The target is a DUF559 domain-containing protein from Paenibacillaceae, and DUF559 marks a family first catalogued as a domain of unknown function. The binder is a nanobody of 120 residues. Everything said here about structure and binding was computed; none of it was measured at the bench.

Target sequence: MDHRFETAYERMMEKALADSSSERKRRLLEKAQAEKTMLANVWWPAVGHLDDLHPEYEMADFKGGTRFADYAYLPPLPFRLIVEIDGFGPHWRDVSRWKFADDLQRQNHLLIEGWNILRFAFDDINEKPRRCQRSLLMGLAKWGGMLKTGQLALDVYDPFGKKDAV
Starting nanobody: QVQLQESGGGLVQPGGSLRLSCAASGSILFISSMGWYRQAPGKQREQVATIYYPGTTDYADSVKGRFTISRDNAKNTVYLQMNSLKPEDTAVYYCNARFLTYDSLLQDSWGQGTQVTVSS

This is the structural model for those sequences.
């Protein structure tokens, strides 16, 4: 484990705990191995620092209650990003149809409020971390305006791998 | 193929200054960081300074306040301004970049190195 990563992670968590509601503090203190693993395997190797990243980010929902995102990235740039690690395992089939529908509406509301969203399956974080890193960097580059304008529009994503054109 | 081309090294007296440059060229989609490492004889390569997306910098303690890293995104070039140089700064300085290309995963590239010698 990179010592610099562990130091940065502890600092990020300390800052988050210092200015938190009781519920956010409770969530931050629970073991969140999947959330830390995303940083160790995806975010840190790709980005190299944890500045402006907010774990267990507290936000209002549309009904006056509170909801939490795994991470919010709020850099000094004109965009904001939610990063979610999606669970898995032998219990996935026990998720109710109501909870599934609720999760979709949650995502729709975030998009309507102007959030960008990236979601990574926990298995991909462990088994395909470099593909996750590429997706993360492409998003940061697009939303932060660091890519050359024409190149991002022309060559950002090819879901079918149409390499026969080249 | 991504290539890093360093320049600006040389011989300088203690207390002097040098400015290193490193230009990245090739089929680059996005550079997530660029920086400088150095290796003195008999020692392991160590980080000197790195600039990360979107602008965060990191410096080795031994160079804080004396060295400044900066970048020119239009030229894919990073600079290291080295002031108040000491004999202990004598080393080969290597440029590093972490980047995506159009058809690859995140990868690193290294320059060939440029010699900096600080002696009276």
């Amino acid at each position: 484990m990179d010592h610099r990563f562990e130091t940065a992670y502890e600092r990020m968590m300390e800052k988050a705990l210092a200015d938190s509601s009781s519920e956010r503090k409770r969530r931050l203190l629970e073991k969140a191995q999947a959330e830390k693993t995303m940083l160790a395997n995806v975010w840190w190797p790709a980005v190299g620092h944890l500045d402006d990243l907010h774990p267990e980010y507290e936000m209002a929902d549309f009904k006056g209650g509170t909801r939490f995102a795994d991470y919010a990235y709020l850099p000094p740039l004109p965009f904001r990003l939610i990063v979610e690690i999606d669970g898995f395992g032998p219990h996935w089939r026990d998720v109710s149809r109501w909870k599934f529908a609720d999760d979709l509406q949650r995502q729709n509301h975030l998009l309507i409020e102007g959030w960008n969203i990236l979601r990574f399956a926990f298995d991909d974080i462990n088994e395909k971390p470099r593909r996750c890193q590429r997706s993360l960097l492409m998003g940061l580059a697009k939303w932060g305006g660091m890519l050359k304008t024409g190149q991002l529009a022309l060559d950002v994503y090819d879901p079918f791998g149409k390499k026969d054109a080249v | 193929q991504v290539q890093l081309q360093e320049s600006g090294g040389g011989l300088v007296q203690p207390g002097g200054s040098l400015r290193l440059s490193c230009a990245a060229s090739g089929s680059i989609l996005f550079i997530s960081s660029m920086g400088w490492y150095r290796q003195a004889p008999g020692k392991q390569r160590e980080q000197v300074a790195t600039i990360y997306y979107p602008g965060t910098t990191d410096y080795a303690d031994s160079v804080k306040g004396r060295f400044t890293i900066s970048r020119d995104n239009a030229k894919n070039t990073v600079y290291l301004q080295m002031n108040s140089l000491k004999p202990e700064d004598t080393a080969v300085y290597y440029c590093n970049a972490r980047f995506l290309t159009y058809d690859s995963l995140l990868q690193d590239s290294w320059g060939q190195g440029t010699q900096v010698t600080v002696s009276s």

Numbering runs sequentially along each chain, so nanobody positions do not follow an antibody scheme. All substitutions are in the nanobody.

The site on the target combined a greasy patch (Leu137, Met138, Leu140, Ala141, Met146, Leu147) with basic residues (Arg4, Arg130, Arg134), acidic ones (Asp51, Asp155) and exposed backbone around Pro45, Ala46 and His49. In the starting model, CDR1 and CDR2 covered much of the greasy patch, Asp58 paired with Arg4, and CDR3 ran along Arg130 and Arg134.

The first variant joined S32Y in CDR1 to D58N in CDR2. Ser32 had hydrogen-bonded through its side chain to the backbone of the target's Ala46 and touched Leu137; Asp58 had formed a salt bridge with Arg4. Benchmarked against the current lead, the variant was predicted to rank lower for binding, and the lead stayed unchanged. Its modelled pose was too uncertain to read contacts from. Asparagine carries no charge, so a lost salt bridge may have contributed, but the two effects cannot be separated.

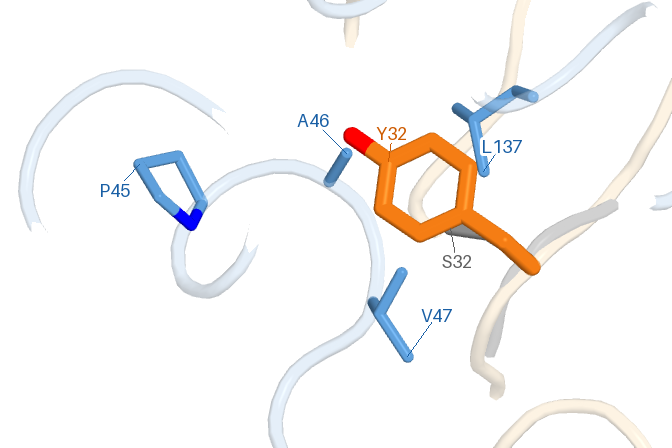
S32Y, old side chain gray and new one orange, laid onto the earlier design's pose beside the target's Pro45, Ala46, Val47 and Leu137 in blue. These views use one predicted model apiece and draw its polar contacts as dashes; the text follows the consensus of the predictions, so the two can differ.

Next came G55D alone, in CDR2, where Gly55 had made no steady contact with the target. Carrying G55D, the binder was predicted to form a stronger interaction than the current lead, and it became the new lead. Asp55 itself touched nothing steadily. Leu29 now packed against the target's Met138, but the contacts do not explain the gain.

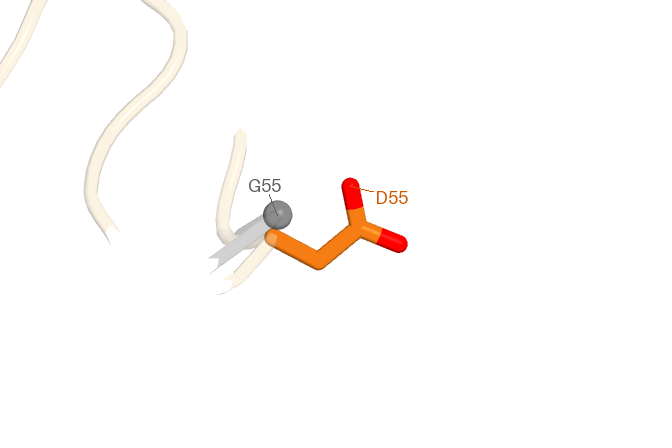
Close-up of G55D, with no target residue near enough to be drawn.

Y53M and S104Q were then tried together. Tyr53 had packed on the target's Leu140 and Met146, with its backbone bonded to His49; the backbone of Ser104 had bonded to Arg134. With the current lead as the baseline, the pair was predicted to lower affinity greatly, and it was dropped. Gln104 kept its backbone bond and added contact with Met138, whereas Met53 kept only Met146. The pose shifted, and Ser32 lost its bond to Ala46. Losing the broad aromatic ring at 53 is a plausible cause, though not an isolated one.

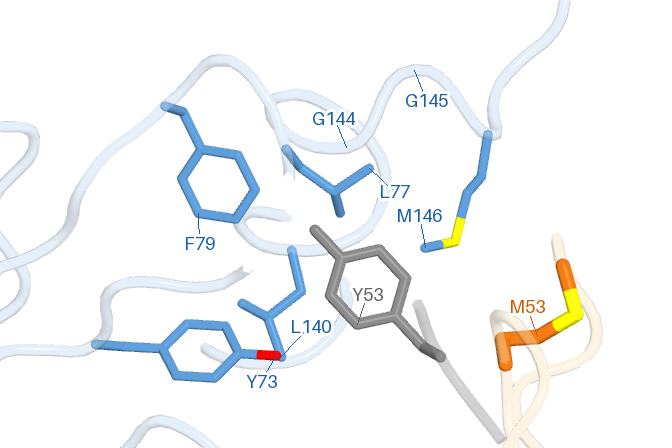
Close-up of Y53M with the target's Tyr73, Leu77, Phe79, Leu140, Gly144, Gly145 and Met146.

The following variant combined P54N with D103E. Pro54 had packed on the target's Leu77, while Asp103 had only grazed Arg134. Benchmarked against the current lead, the variant was predicted to rank far lower, so neither substitution was kept. No reliable pose emerged. Polar asparagine may have suited the greasy Leu77 poorly.

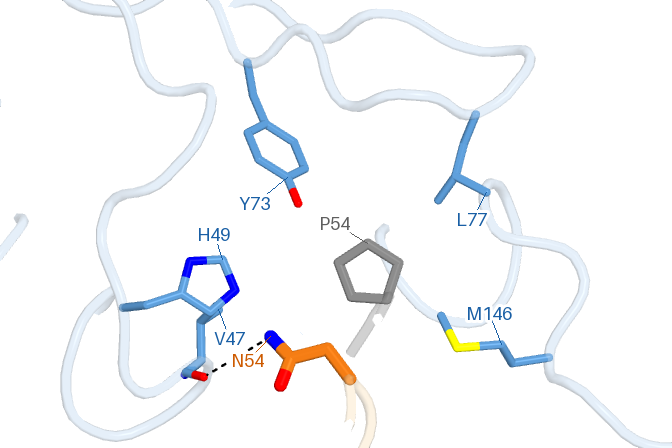
Close-up of P54N with the target's Val47, His49, Tyr73, Leu77 and Met146.

L29Q was tested alone. Leu29, in CDR1, had packed on the target's Met138. Carrying L29Q, the binder was predicted to interact more weakly than the current lead, which was retained. Gln29 made only marginal contact with Ala141, and the shifted pose lost Tyr53's contact with Met146 and Leu100's with Arg134. A polar side chain was probably a poor match for this greasy surface.

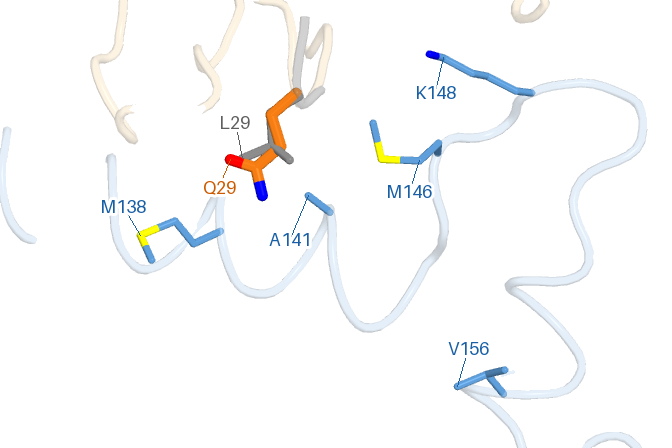
Close-up of L29Q with the target's Met138, Ala141, Met146, Lys148 and Val156.

P54H was paired with L100F. Pro54 still sat against the target's Leu77, and Leu100, in CDR3, against Arg134, Leu137 and Met138. With the current lead as the baseline, the pair was predicted to lower affinity greatly, and the lead stood. The pose was again unreliable. Phenylalanine's larger ring may have fitted badly at 100, but histidine at 54 could equally be to blame.

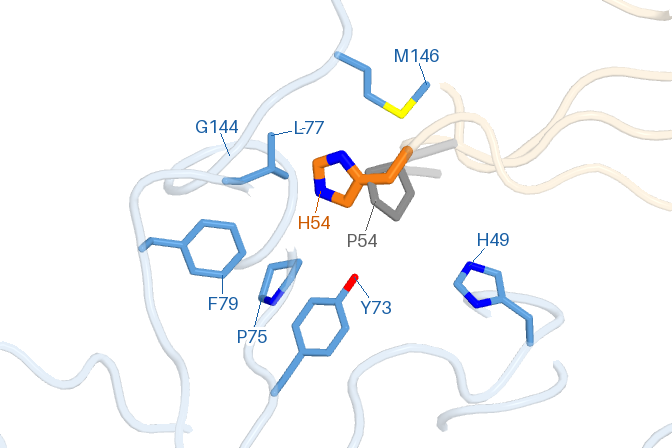
P54H laid onto the earlier design's pose, with the target's His49, Tyr73, Pro75, Leu77, Phe79, Gly144 and Met146.

T56H and L105D came next. Thr56 had packed on the target's His49 and hydrogen-bonded to Asp51; Leu105 had lain across Arg130, Arg131 and Arg134. Benchmarked against the current lead, this variant was predicted to rank higher for binding, and both substitutions were carried forward. His56 kept the bond and also packed on Asp51. Asp105 touched only Arg130, yet its negative charge probably suited that basic neighborhood better than leucine had.

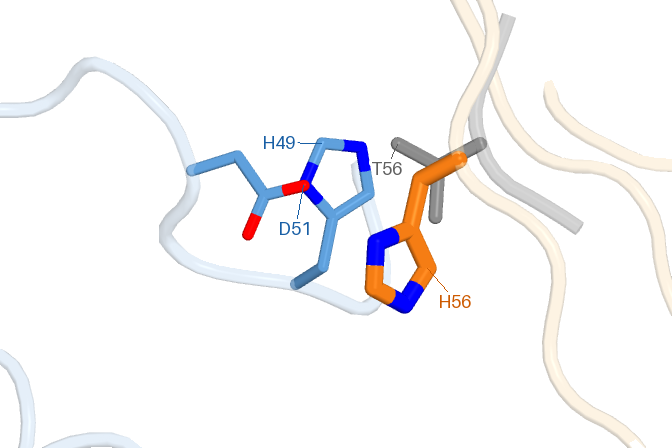
Close-up of T56H with the target's His49 and Asp51.

F99G and L100I followed, side by side in CDR3. Phe99 had made no steady contact; Leu100 had packed on the target's Arg134 and Leu137. Carrying both, the binder was predicted to interact more strongly than the current lead, and it took over as lead. Ile100 also reached Met138, and Phe30 gained Leu140. The better greasy contact may have helped, though the contribution of Gly99 remains unknown.

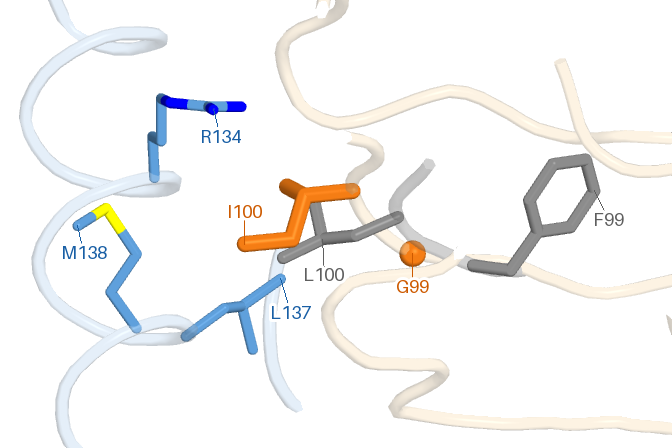
Close-up of F99G and L100I with the target's Arg134, Leu137 and Met138.

D105I was then combined with L106S. Asp105 had touched the target's Arg130, while Leu106 had packed on Pro45 and Ala46 and bonded to Arg130 through its backbone. With the current lead as the baseline, the pair was predicted to lower affinity greatly, and it was set aside. Ile105 contacted Arg130 and Arg134, but Ser106 scarcely met Leu137 and lost the backbone bond. Removing a charge and a greasy side chain together was a likely double cost.

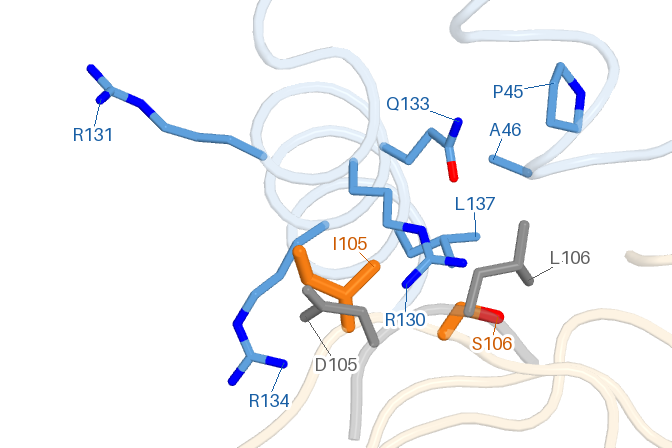
Close-up of D105I and L106S with the target's Pro45, Ala46, Arg130, Arg131, Gln133, Arg134 and Leu137.

Y52L and L106W were tried together. Tyr52 had packed on the target's Gly48 and His49; Leu106 had held its place by Pro45, Ala46 and Arg130. Benchmarked against the current lead, the variant was predicted to rank lower, and the lead was kept. Trp106 gained packing on Leu137 and a hydrogen bond to Gln133, but Leu52 lost Gly48 and Phe30 lost Leu140, Ala141 and Met146. New contacts at 106 apparently did not repay losses elsewhere.

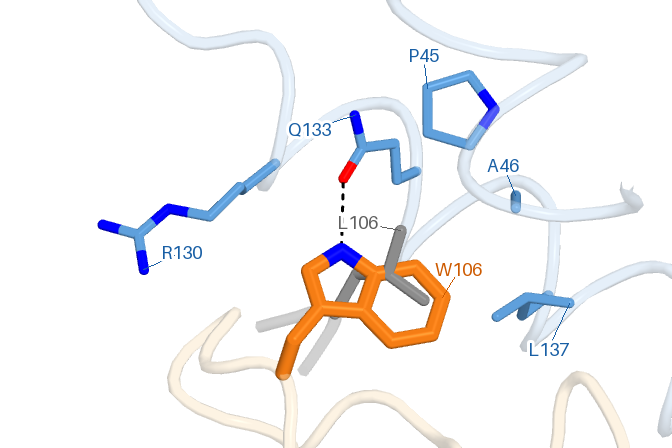
Close-up of L106W with the target's Pro45, Ala46, Arg130, Gln133 and Leu137.

G26R and Y53R formed the next variant. Gly26 had made no steady contact, while Tyr53 had packed on the target's Leu77, Leu140 and Met146. Carrying both, the binder was predicted to interact far more weakly than the current lead, and neither was adopted. Arg53 kept its backbone bond to His49 but packed only on Met146. A charged side chain probably suited this greasy pocket poorly.

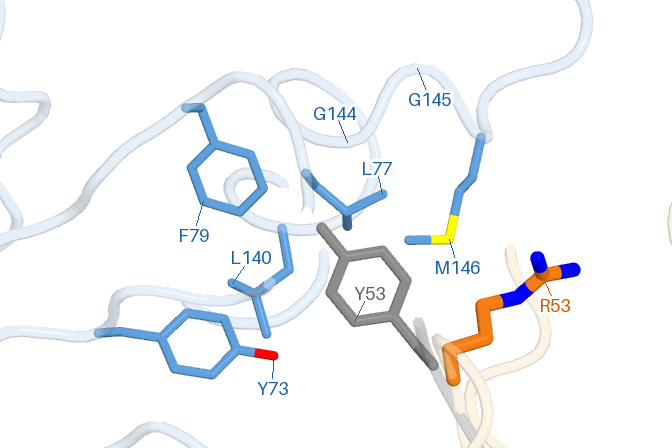
Close-up of Y53R with the target's Tyr73, Leu77, Phe79, Leu140, Gly144, Gly145 and Met146.

G26Y was next paired with Y102R. Gly26 was still free of steady contact; Tyr102 had packed on the target's Asp155 and bonded to Arg134 through its backbone. With the current lead as the baseline, the pair was predicted to lower affinity, so the lead remained. Arg102 merely brushed Arg134, and like charges there may have repelled.

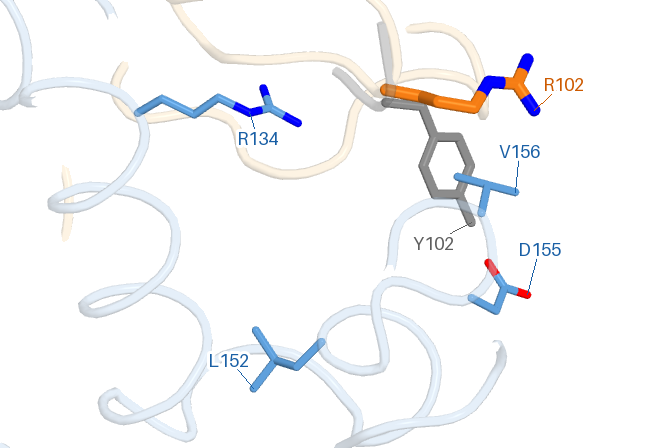
Close-up of Y102R with the target's Arg134, Leu152, Asp155 and Val156.

H56T and I100L together restored two earlier residues. His56 had packed on the target's His49 and Asp51 and bonded to the latter; Ile100 had packed on Arg134, Leu137 and Met138. Benchmarked against the current lead, the variant was predicted to rank lower, and His56 and Ile100 stayed. Thr56 kept the bond but not the packing on Asp51, and Leu100 lost Met138. Either loss could have mattered.

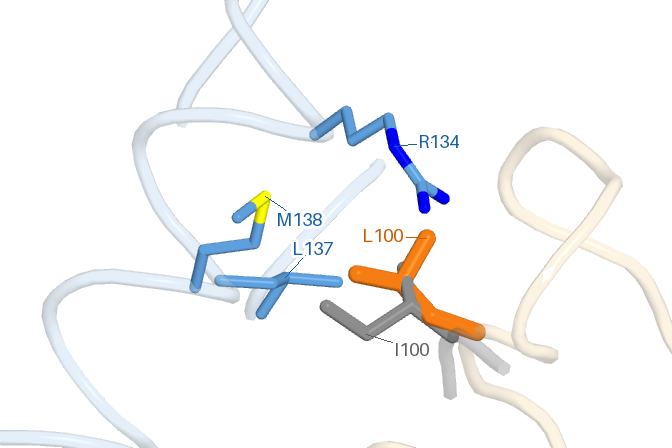
Close-up of I100L with the target's Arg134, Leu137 and Met138.

G26T was examined alone, at a position still without steady contact. Carrying it, the binder was predicted to interact more weakly than the current lead, and glycine was kept. Thr26 touched nothing steadily, though Ile100 lost its packing on the target's Arg134. The contacts do not show how the two are linked.

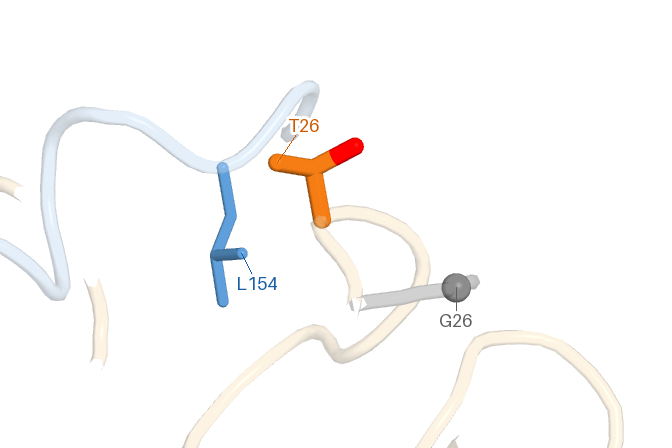
Close-up of G26T, the old binder laid onto the new pose, with the target's Leu154.

Finally, S32T was joined to I100V. Ser32 had bonded to the backbone of the target's Ala46, and Ile100 had kept its three packing partners. With the current lead as the baseline, the pair was predicted to lower affinity, and it was not adopted. Thr32 preserved the bond, but Val100 only skimmed Arg134 and Leu137. Valine's smaller side chain probably filled the space less well.

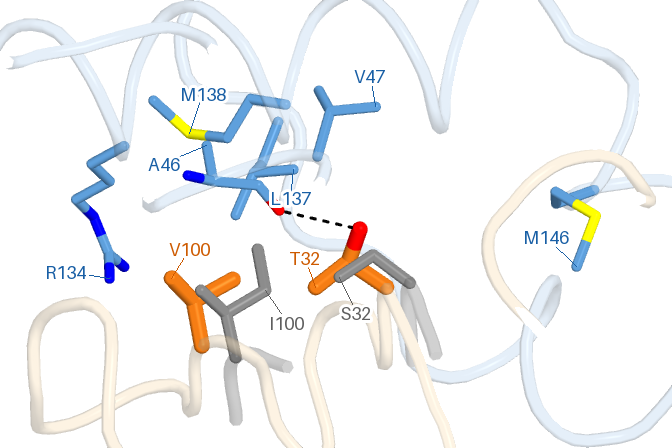
Close-up of S32T and I100V with the target's Ala46, Val47, Arg134, Leu137, Met138 and Met146.

The overall best was therefore the variant that introduced F99G and L100I, which also carried G55D, T56H and L105D. It was predicted to bind far better than the starting nanobody.

Final nanobody: QVQLQESGGGLVQPGGSLRLSCAASGSILFISSMGWYRQAPGKQREQVATIYYPDHTDYADSVKGRFTISRDNAKNTVYLQMNSLKPEDTAVYYCNARGITYDSDLQDSWGQGTQVTVSS

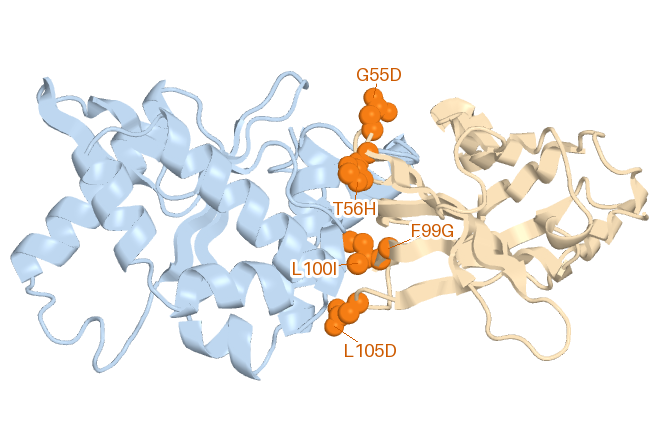
The whole final complex, target pale blue and nanobody pale orange, with the side chains that differ from the start as orange spheres.

For this target, the predictions favor a binder that meets the greasy patch with well-fitted nonpolar side chains and the charged rim with complementary ones. Position 100 favored isoleucine: leucine, phenylalanine and valine all appeared in weaker variants, though always beside another substitution. Tyrosine at 53 and proline at 54 are best kept, since every variant that replaced either fell far behind, again in pairs. Leucine at 29 has firmer support, because glutamine was tested there alone. At 106, leucine outlasted both serine and tryptophan in paired tests.

Near Arg130, an acidic residue at 105 looked favorable, and near Asp51, so did histidine at 56, but these arrived together and were never separated. Asp58 opposite Arg4, Ser32 at the Ala46 backbone and Tyr102 by Asp155 are sensible to retain, with the same caution. Two lessons lie outside direct contact: aspartate at 55 helped on its own, and glycine at 26 was better left alone, as threonine hurt by itself and arginine and tyrosine appeared only in weaker pairs. What to avoid is polar or charged side chains against the greasy patch, positive charge beside Arg134, and new contacts bought by giving up established ones.